# A nanobody against an Aha1-like domain

The surface this nanobody covers has an aromatic patch, bordered by loops and by a helix bearing both polar and nonpolar side chains. It belongs to an Activator of Hsp90 ATPase homologue 1/2-like C-terminal domain-containing protein from Bacteroidota.

Target sequence: MITVQSTINASIDKVWEFWTQPEHIKNWSFASAEWHTPYAENDLRAGGKFKSTMAAKDGSMSFDFGGEYTLVENHKAIEYVLDDGRKVEITFTETPDGVEIIQSFDPETQNSEEMQQGGWNAILDNFKSYVEQN

Starting nanobody: QVQLQESGGGLVQPGGSLRLSCAASGDFSRVYAIGWYRQSPGKQRELVATIFFNGITLHVYSVKGRFTISRENAKNAWYLQMNSLKPEDTGVYYCHAGLGVLGDSWGQGTQVTVSS

Modelled complex:
Amino acid sequence: MITVQSTINASIDKVWEFWTQPEHIKNWSFASAEWHTPYAENDLRAGGKFKSTMAAKDGSMSFDFGGEYTLVENHKAIEYVLDDGRKVEITFTETPDGVEIIQSFDPETQNSEEMQQGGWNAILDNFKSYVEQN
Amino acid sequence: QVQLQESGGGLVQPGGSLRLSCAASGDFSRVYAIGWYRQSPGKQRELVATIFFNGITLHVYSVKGRFTISRENAKNAWYLQMNSLKPEDTGVYYCHAGLGVLGDSWGQGTQVTVSS
């Protein structure tokens, strides 16, 4: 598994809400100058499913990203399987510096591990920026 | 920062082919996508094709079936194979790297001219 991490300067209650609620997910997931997330749904429970729609801001393309949860421990841990069968594990830990998020995922074989780690880090950066500014 | 250098543009007749290359260097720790955009005279820059960090590869409808984006991980290089070229494909082609909150990086561009 490849691991990425970030420490969020906010309470665990806020971090959990912003990570899990669709109205927040739409604001940080795949957000960039060229892309946005116009739709998200999230059934946060073991056996529940999630889906986000990513779209180019110029309207030229869109795609869905989704999976099924295998474990949800409130304020502590989330585990899921992506639609392509890859596993993701996320832990939330309160520290003196804020909430430490550790996210581990199975690599795919098309991109280098460096680029995959970089992309997942960029998404964590989006989350951190969104939470700390709102 | 990521630095991007395009090559492979030129003049070609309709129905011809070109292969564009993008050499990327620098800090990849926040790159979520690398791909190609183009700008025709008097138009805004538009997406052509991109590869995302999660393995998803996209081509816009106007080039689907004619253009193929690919990558060579060992060289940090991305390619755009352009087949069955049309005059409408004429423009400056830019390599692009998306960096999330850090913004974007763009190459200087390479001219593609499709003319009989």

Structures and binding outcomes alike come from prediction and scoring, not from experiment. Numbering is sequential along each chain, without an antibody scheme. Every mutation is in the binder, and each round is built on and compared with the running best.

## CDR2 and the aromatic patch

Round 1 combines N54→F and I56→P in CDR2 with L99→G in CDR3. N54 only grazes the target, I56 rests on target F63, and L99 has no lasting contact. The design is predicted to bind better and becomes the running best. F54 nestles among target F30, F65, W120 and I123, while P56 keeps the F63 contact. Burying a ring in place of a polar amide plausibly helps, though the three mutations share the result.

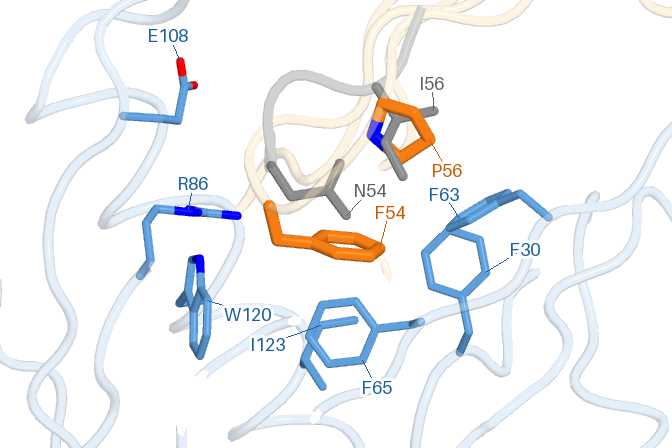
N54→F and I56→P near target F30, F63, F65 and W120, with old side chains gray, new ones orange and target residues blue. Here and below, any dashes link polar atoms that lie close in one sampled model; the text counts only contacts that most of the models share.

Round 2 tries R30→Q in CDR1, F54→L and V101→D. R30 forms a salt bridge with target D125, F54 occupies the aromatic patch, and V101 touches target D125 and N126. Predicted binding is weaker, and the mutations are dropped. The pose shifts: L54 still meets aromatic residues, but Q30 loses contact and D101 leaves the helix. Removing a positive charge and adding a negative one near target D125 may be unfavorable.

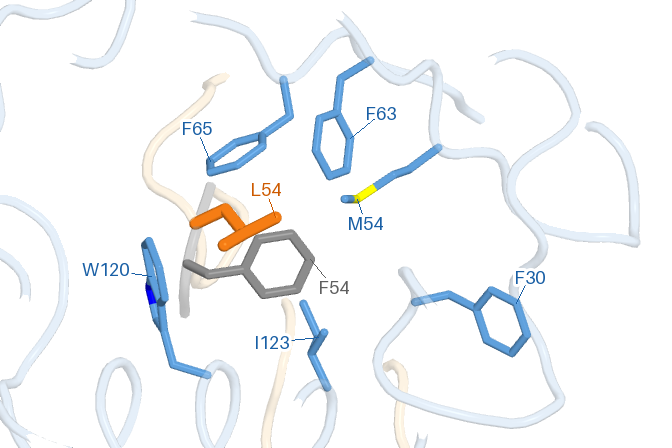
F54→L with target F30, M54, F63, F65, W120 and I123.

Round 3 makes F53→Y and G55→Y. F53 lies against target N111 and M115, whereas G55 has no steady partner. The pair is expected to enhance affinity and is carried forward. Y53 keeps the same neighbors, and Y55 reaches target M54, F65 and W120, with a backbone hydrogen bond to target R86. The added ring probably covers nonpolar surface that glycine left open.

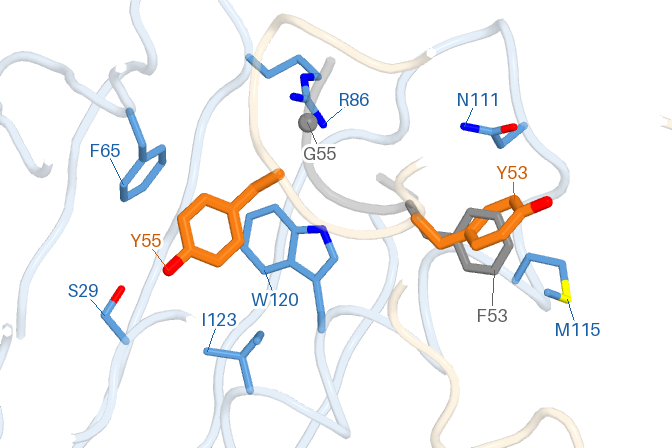
F53→Y and G55→Y with target F65, R86, N111, M115 and W120.

Round 4 tests F54→W, replacing a ring that contacts target F30, M54, G119, W120 and I123. This is predicted to weaken binding, so phenylalanine stays. W54 retains much of the site and reaches target S29, but loses M54 and G119. The larger indole may sit less comfortably in this space.

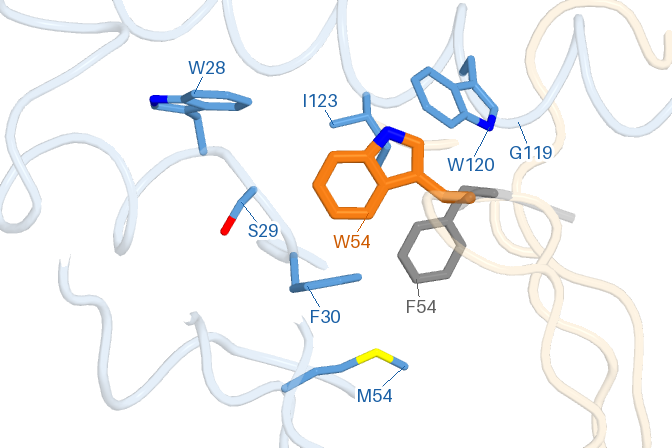
F54→W with target S29, F30, M54, G119, W120 and I123.

## Around target M115 and F63

Round 5 introduces Y53→R and T57→K. Y53 touches target N111 and M115, and T57 touches target D84. The variant is inferior by the score and is set aside. R53 holds only M115, and K57 finds no partner despite the acid nearby. Both new charges may pay a desolvation cost with no salt bridge in return.

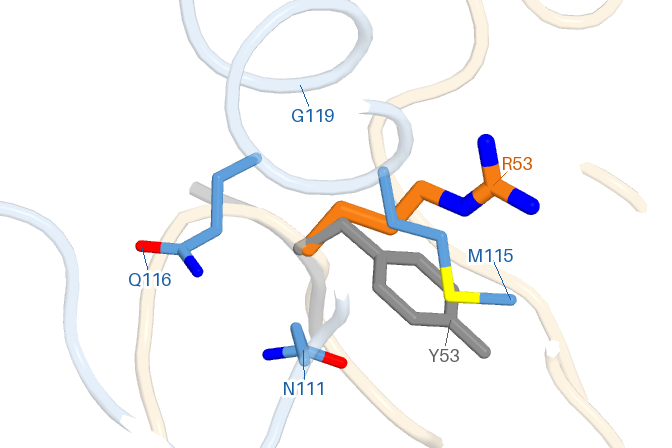
Y53→R with target N111, M115, Q116 and G119.

Round 6 makes F28→I in CDR1, where the ring leans on target M115. The design is predicted to bind worse, and F28 is retained. I28 scarcely reaches the methionine, suggesting that a shorter, branched side chain cannot replace the ring's broad face.

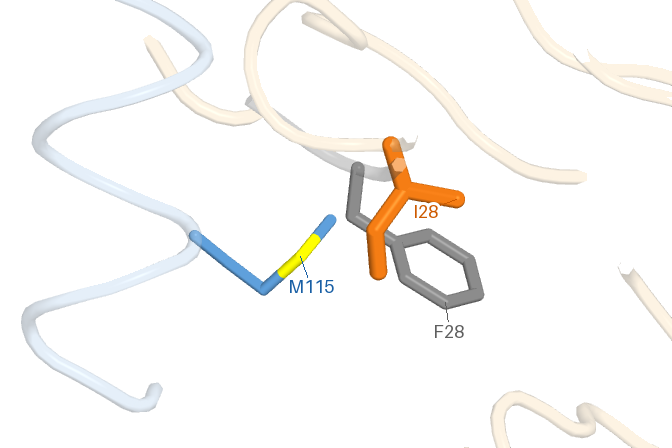
F28→I beside target M115.

Round 7 applies Y53→F, removing the hydroxyl from the ring next to target N111 and M115. Predicted binding is stronger, giving a new running best. F53 keeps M115, F54 gains target F65 and a backbone hydrogen bond to target R86, and Y55 moves onto target F63. The hydroxyl may have hindered the seating of the loop. Since this reverses one mutation of round 3, the predicted gain there can be credited to G55→Y.

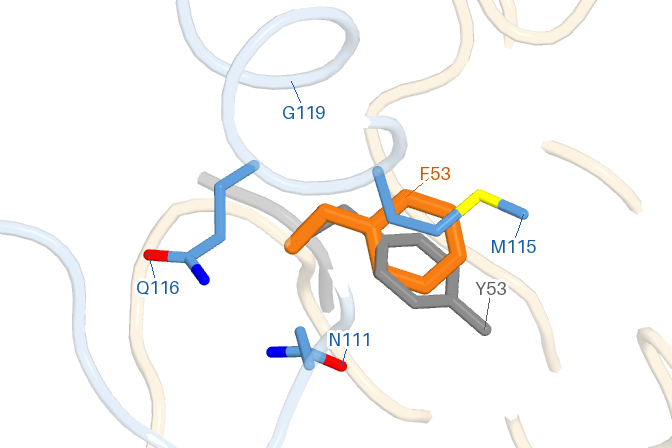
Y53→F with target N111, M115, Q116 and G119.

Round 8 tries L58→Y at a CDR2 position that by now has no stable target contact. The mutation is expected to reduce affinity and is not kept. Y58 reaches target F63, but F54 loses its F65 contact and its bond to R86. The extra ring may unsettle more valuable interactions nearby.

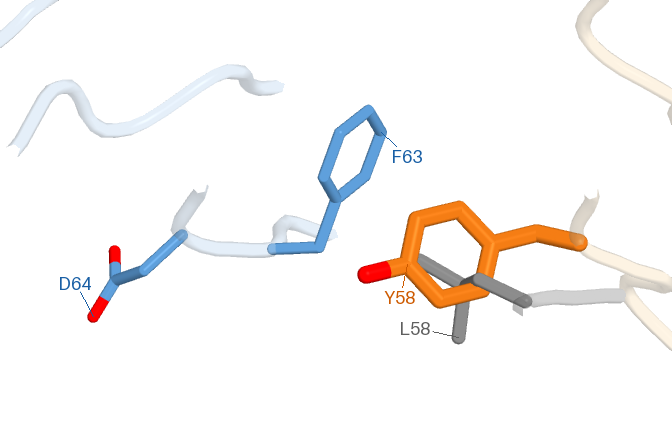
L58→Y with target F63 and D64.

Round 9 combines F52→L, F53→M and P56→I. F52 contacts target F30, W35 and F63 and has a backbone hydrogen bond to target N111; F53 meets target M115; P56 lies against target R86 and E108. Predicted binding is far weaker, and all three are discarded. L52 and M53 keep the nonpolar partners, but the N111 bond goes and I56 only brushes the surface. Losing two rings and a proline may loosen the loop, although no single cause is isolated.

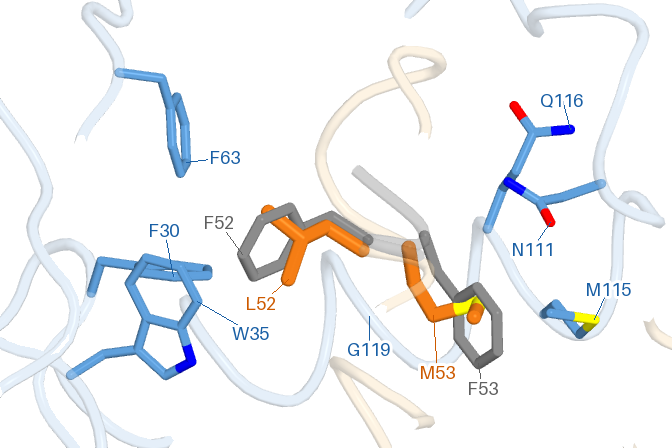
F52→L and F53→M with target F30, W35, F63, N111 and M115.

Round 10 makes F53→W, again at the contact with target M115. The design is predicted to bind far worse, so F53 remains. W53 touches target N111 as well as M115, while F52 loses its N111 bond and Y55 leaves target F63. Together with the tyrosine result, this suggests little tolerance for a ring larger or more polar than phenylalanine's.

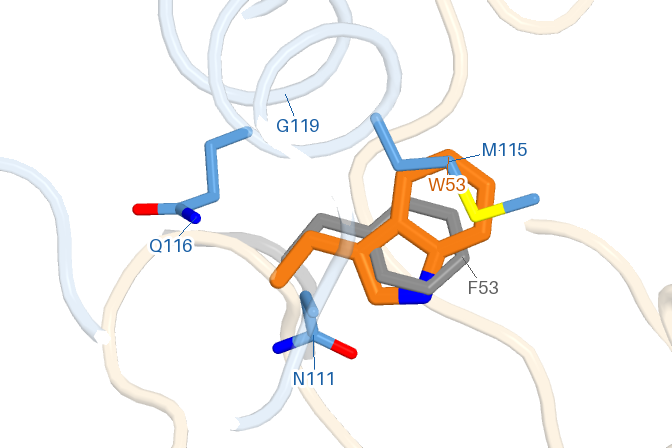
F53→W with target N111, M115, Q116 and G119.

## The helix face and the edges of the patch

Round 11 tests R30→F. The arginine lies along target N121 and D125 and pairs with the latter's charge. Predicted binding is about the same, and the running best stands. Binder F30 covers the same residues without a salt bridge, so surface coverage may be able to substitute for the charge pair.

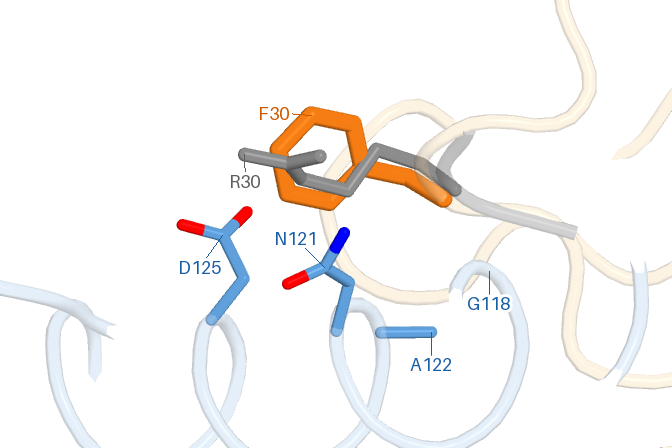
R30→F with target G118, N121, A122 and D125.

Round 12 pairs Y32→W in CDR1 with Y55→R. Y32 contacts target F30, W35 and A122 and hydrogen-bonds to target S32. Y55 covers target F63 and F65 and bonds to the backbone of target D64. The pair is predicted to weaken binding and is dropped. W32 finds new neighbors but gives up the S32 bond and W35, while R55 keeps the D64 bond and F65 but loses F63. Either loss of aromatic contact could contribute.

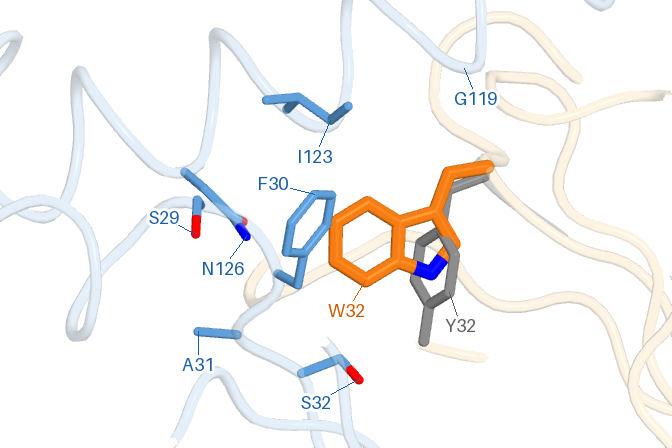
Y32→W with target F30, A31, S32, G119 and I123.

Round 13 makes G100→S in CDR3, where glycine lightly skims target A31, S32 and N126. Expected affinity is essentially unchanged, and glycine stays. S100 touches target A122 and D125, so a small side chain seems to fit without adding much.

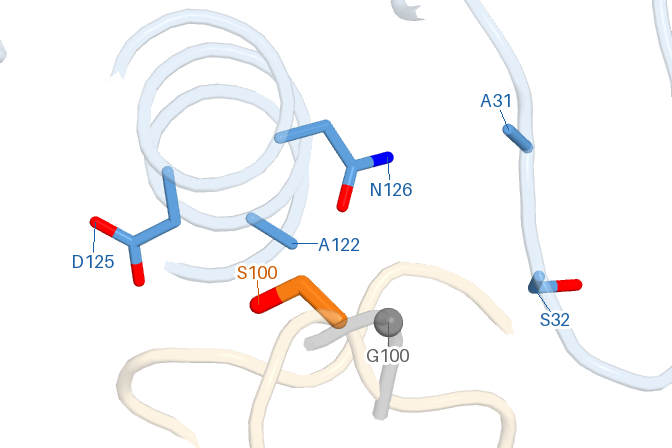
G100→S with target A31, S32, A122, D125 and N126.

Round 14 combines F28→D, at the contact with target M115, and G100→R, at the same lightly engaged CDR3 position. The variant is far inferior by the score and is not adopted. D28 has no lasting contact, R100 meets target N126 without forming a salt bridge, and V31 loses its backbone bond to target G119. Loss of the ring at 28 fits round 6, but the bulky arginine may also cost something.

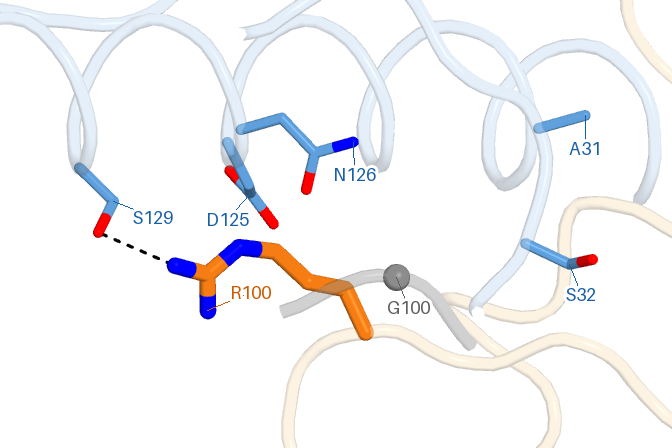
G100→R with target A31, S32, D125, N126 and S129.

Round 15 brings V31→A, Y55→K and P56→G. V31 bonds backbone to backbone with target G119, Y55 engages target F63, D64 and F65, and P56 adjoins target R86 and E108. The combination is expected to reduce affinity greatly, leaving the running best in place. A31 preserves its bond, but K55 keeps only F63 and G56 loses contact. A less well anchored, more flexible CDR2 is a likely explanation, though the mutations are not separated.

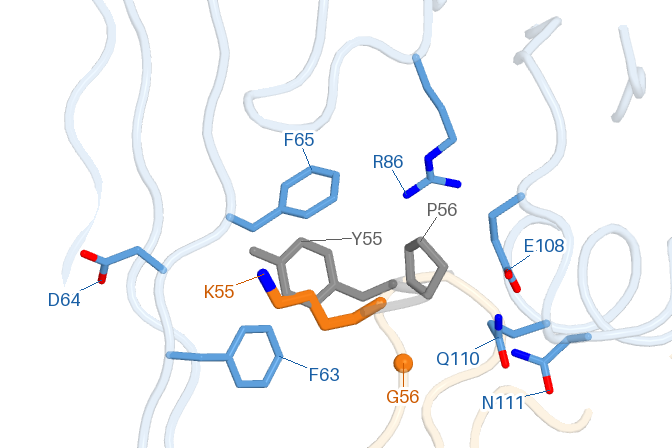
Y55→K and P56→G with target F63, D64, F65, R86 and E108.

## The whole interface

The overall best is the design from round 7, carrying N54→F, G55→Y, I56→P and L99→G. It is predicted to bind far better than the starting nanobody, with a confidently modelled interface.

Final sequence: QVQLQESGGGLVQPGGSLRLSCAASGDFSRVYAIGWYRQSPGKQRELVATIFFFYPTLHVYSVKGRFTISRENAKNAWYLQMNSLKPEDTGVYYCHAGGGVLGDSWGQGTQVTVSS

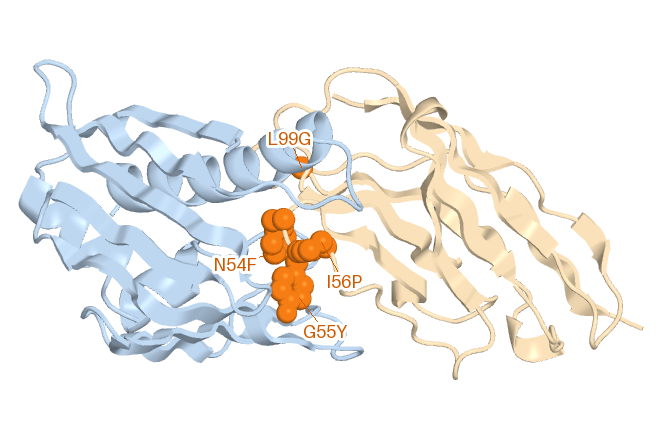
The final complex, with the target pale blue, the binder pale orange and side chains that differ from the start shown as orange spheres.

The predictions favor an aromatic CDR2. Binder F52, F54 and Y55 together cover target F30, W35, M54, F63, F65 and W120, while binder F53 and F28 meet target M115. Phenylalanine is preferred to tryptophan at 53 and 54, to tyrosine at 53 and to isoleucine at 28. Binder F52, Y32, P56 and V101 are reasonable to keep, although they were changed only in combination. Along the helix, binder position 30 accepts arginine or phenylalanine, and position 100 accepts glycine or serine.

The predictions discourage oversized rings, tyrosine at 58, and combinations that trade aromatic contacts for unpaired charges. They favor side chains that cover the target's nonpolar surface while leaving their neighbors' contacts intact.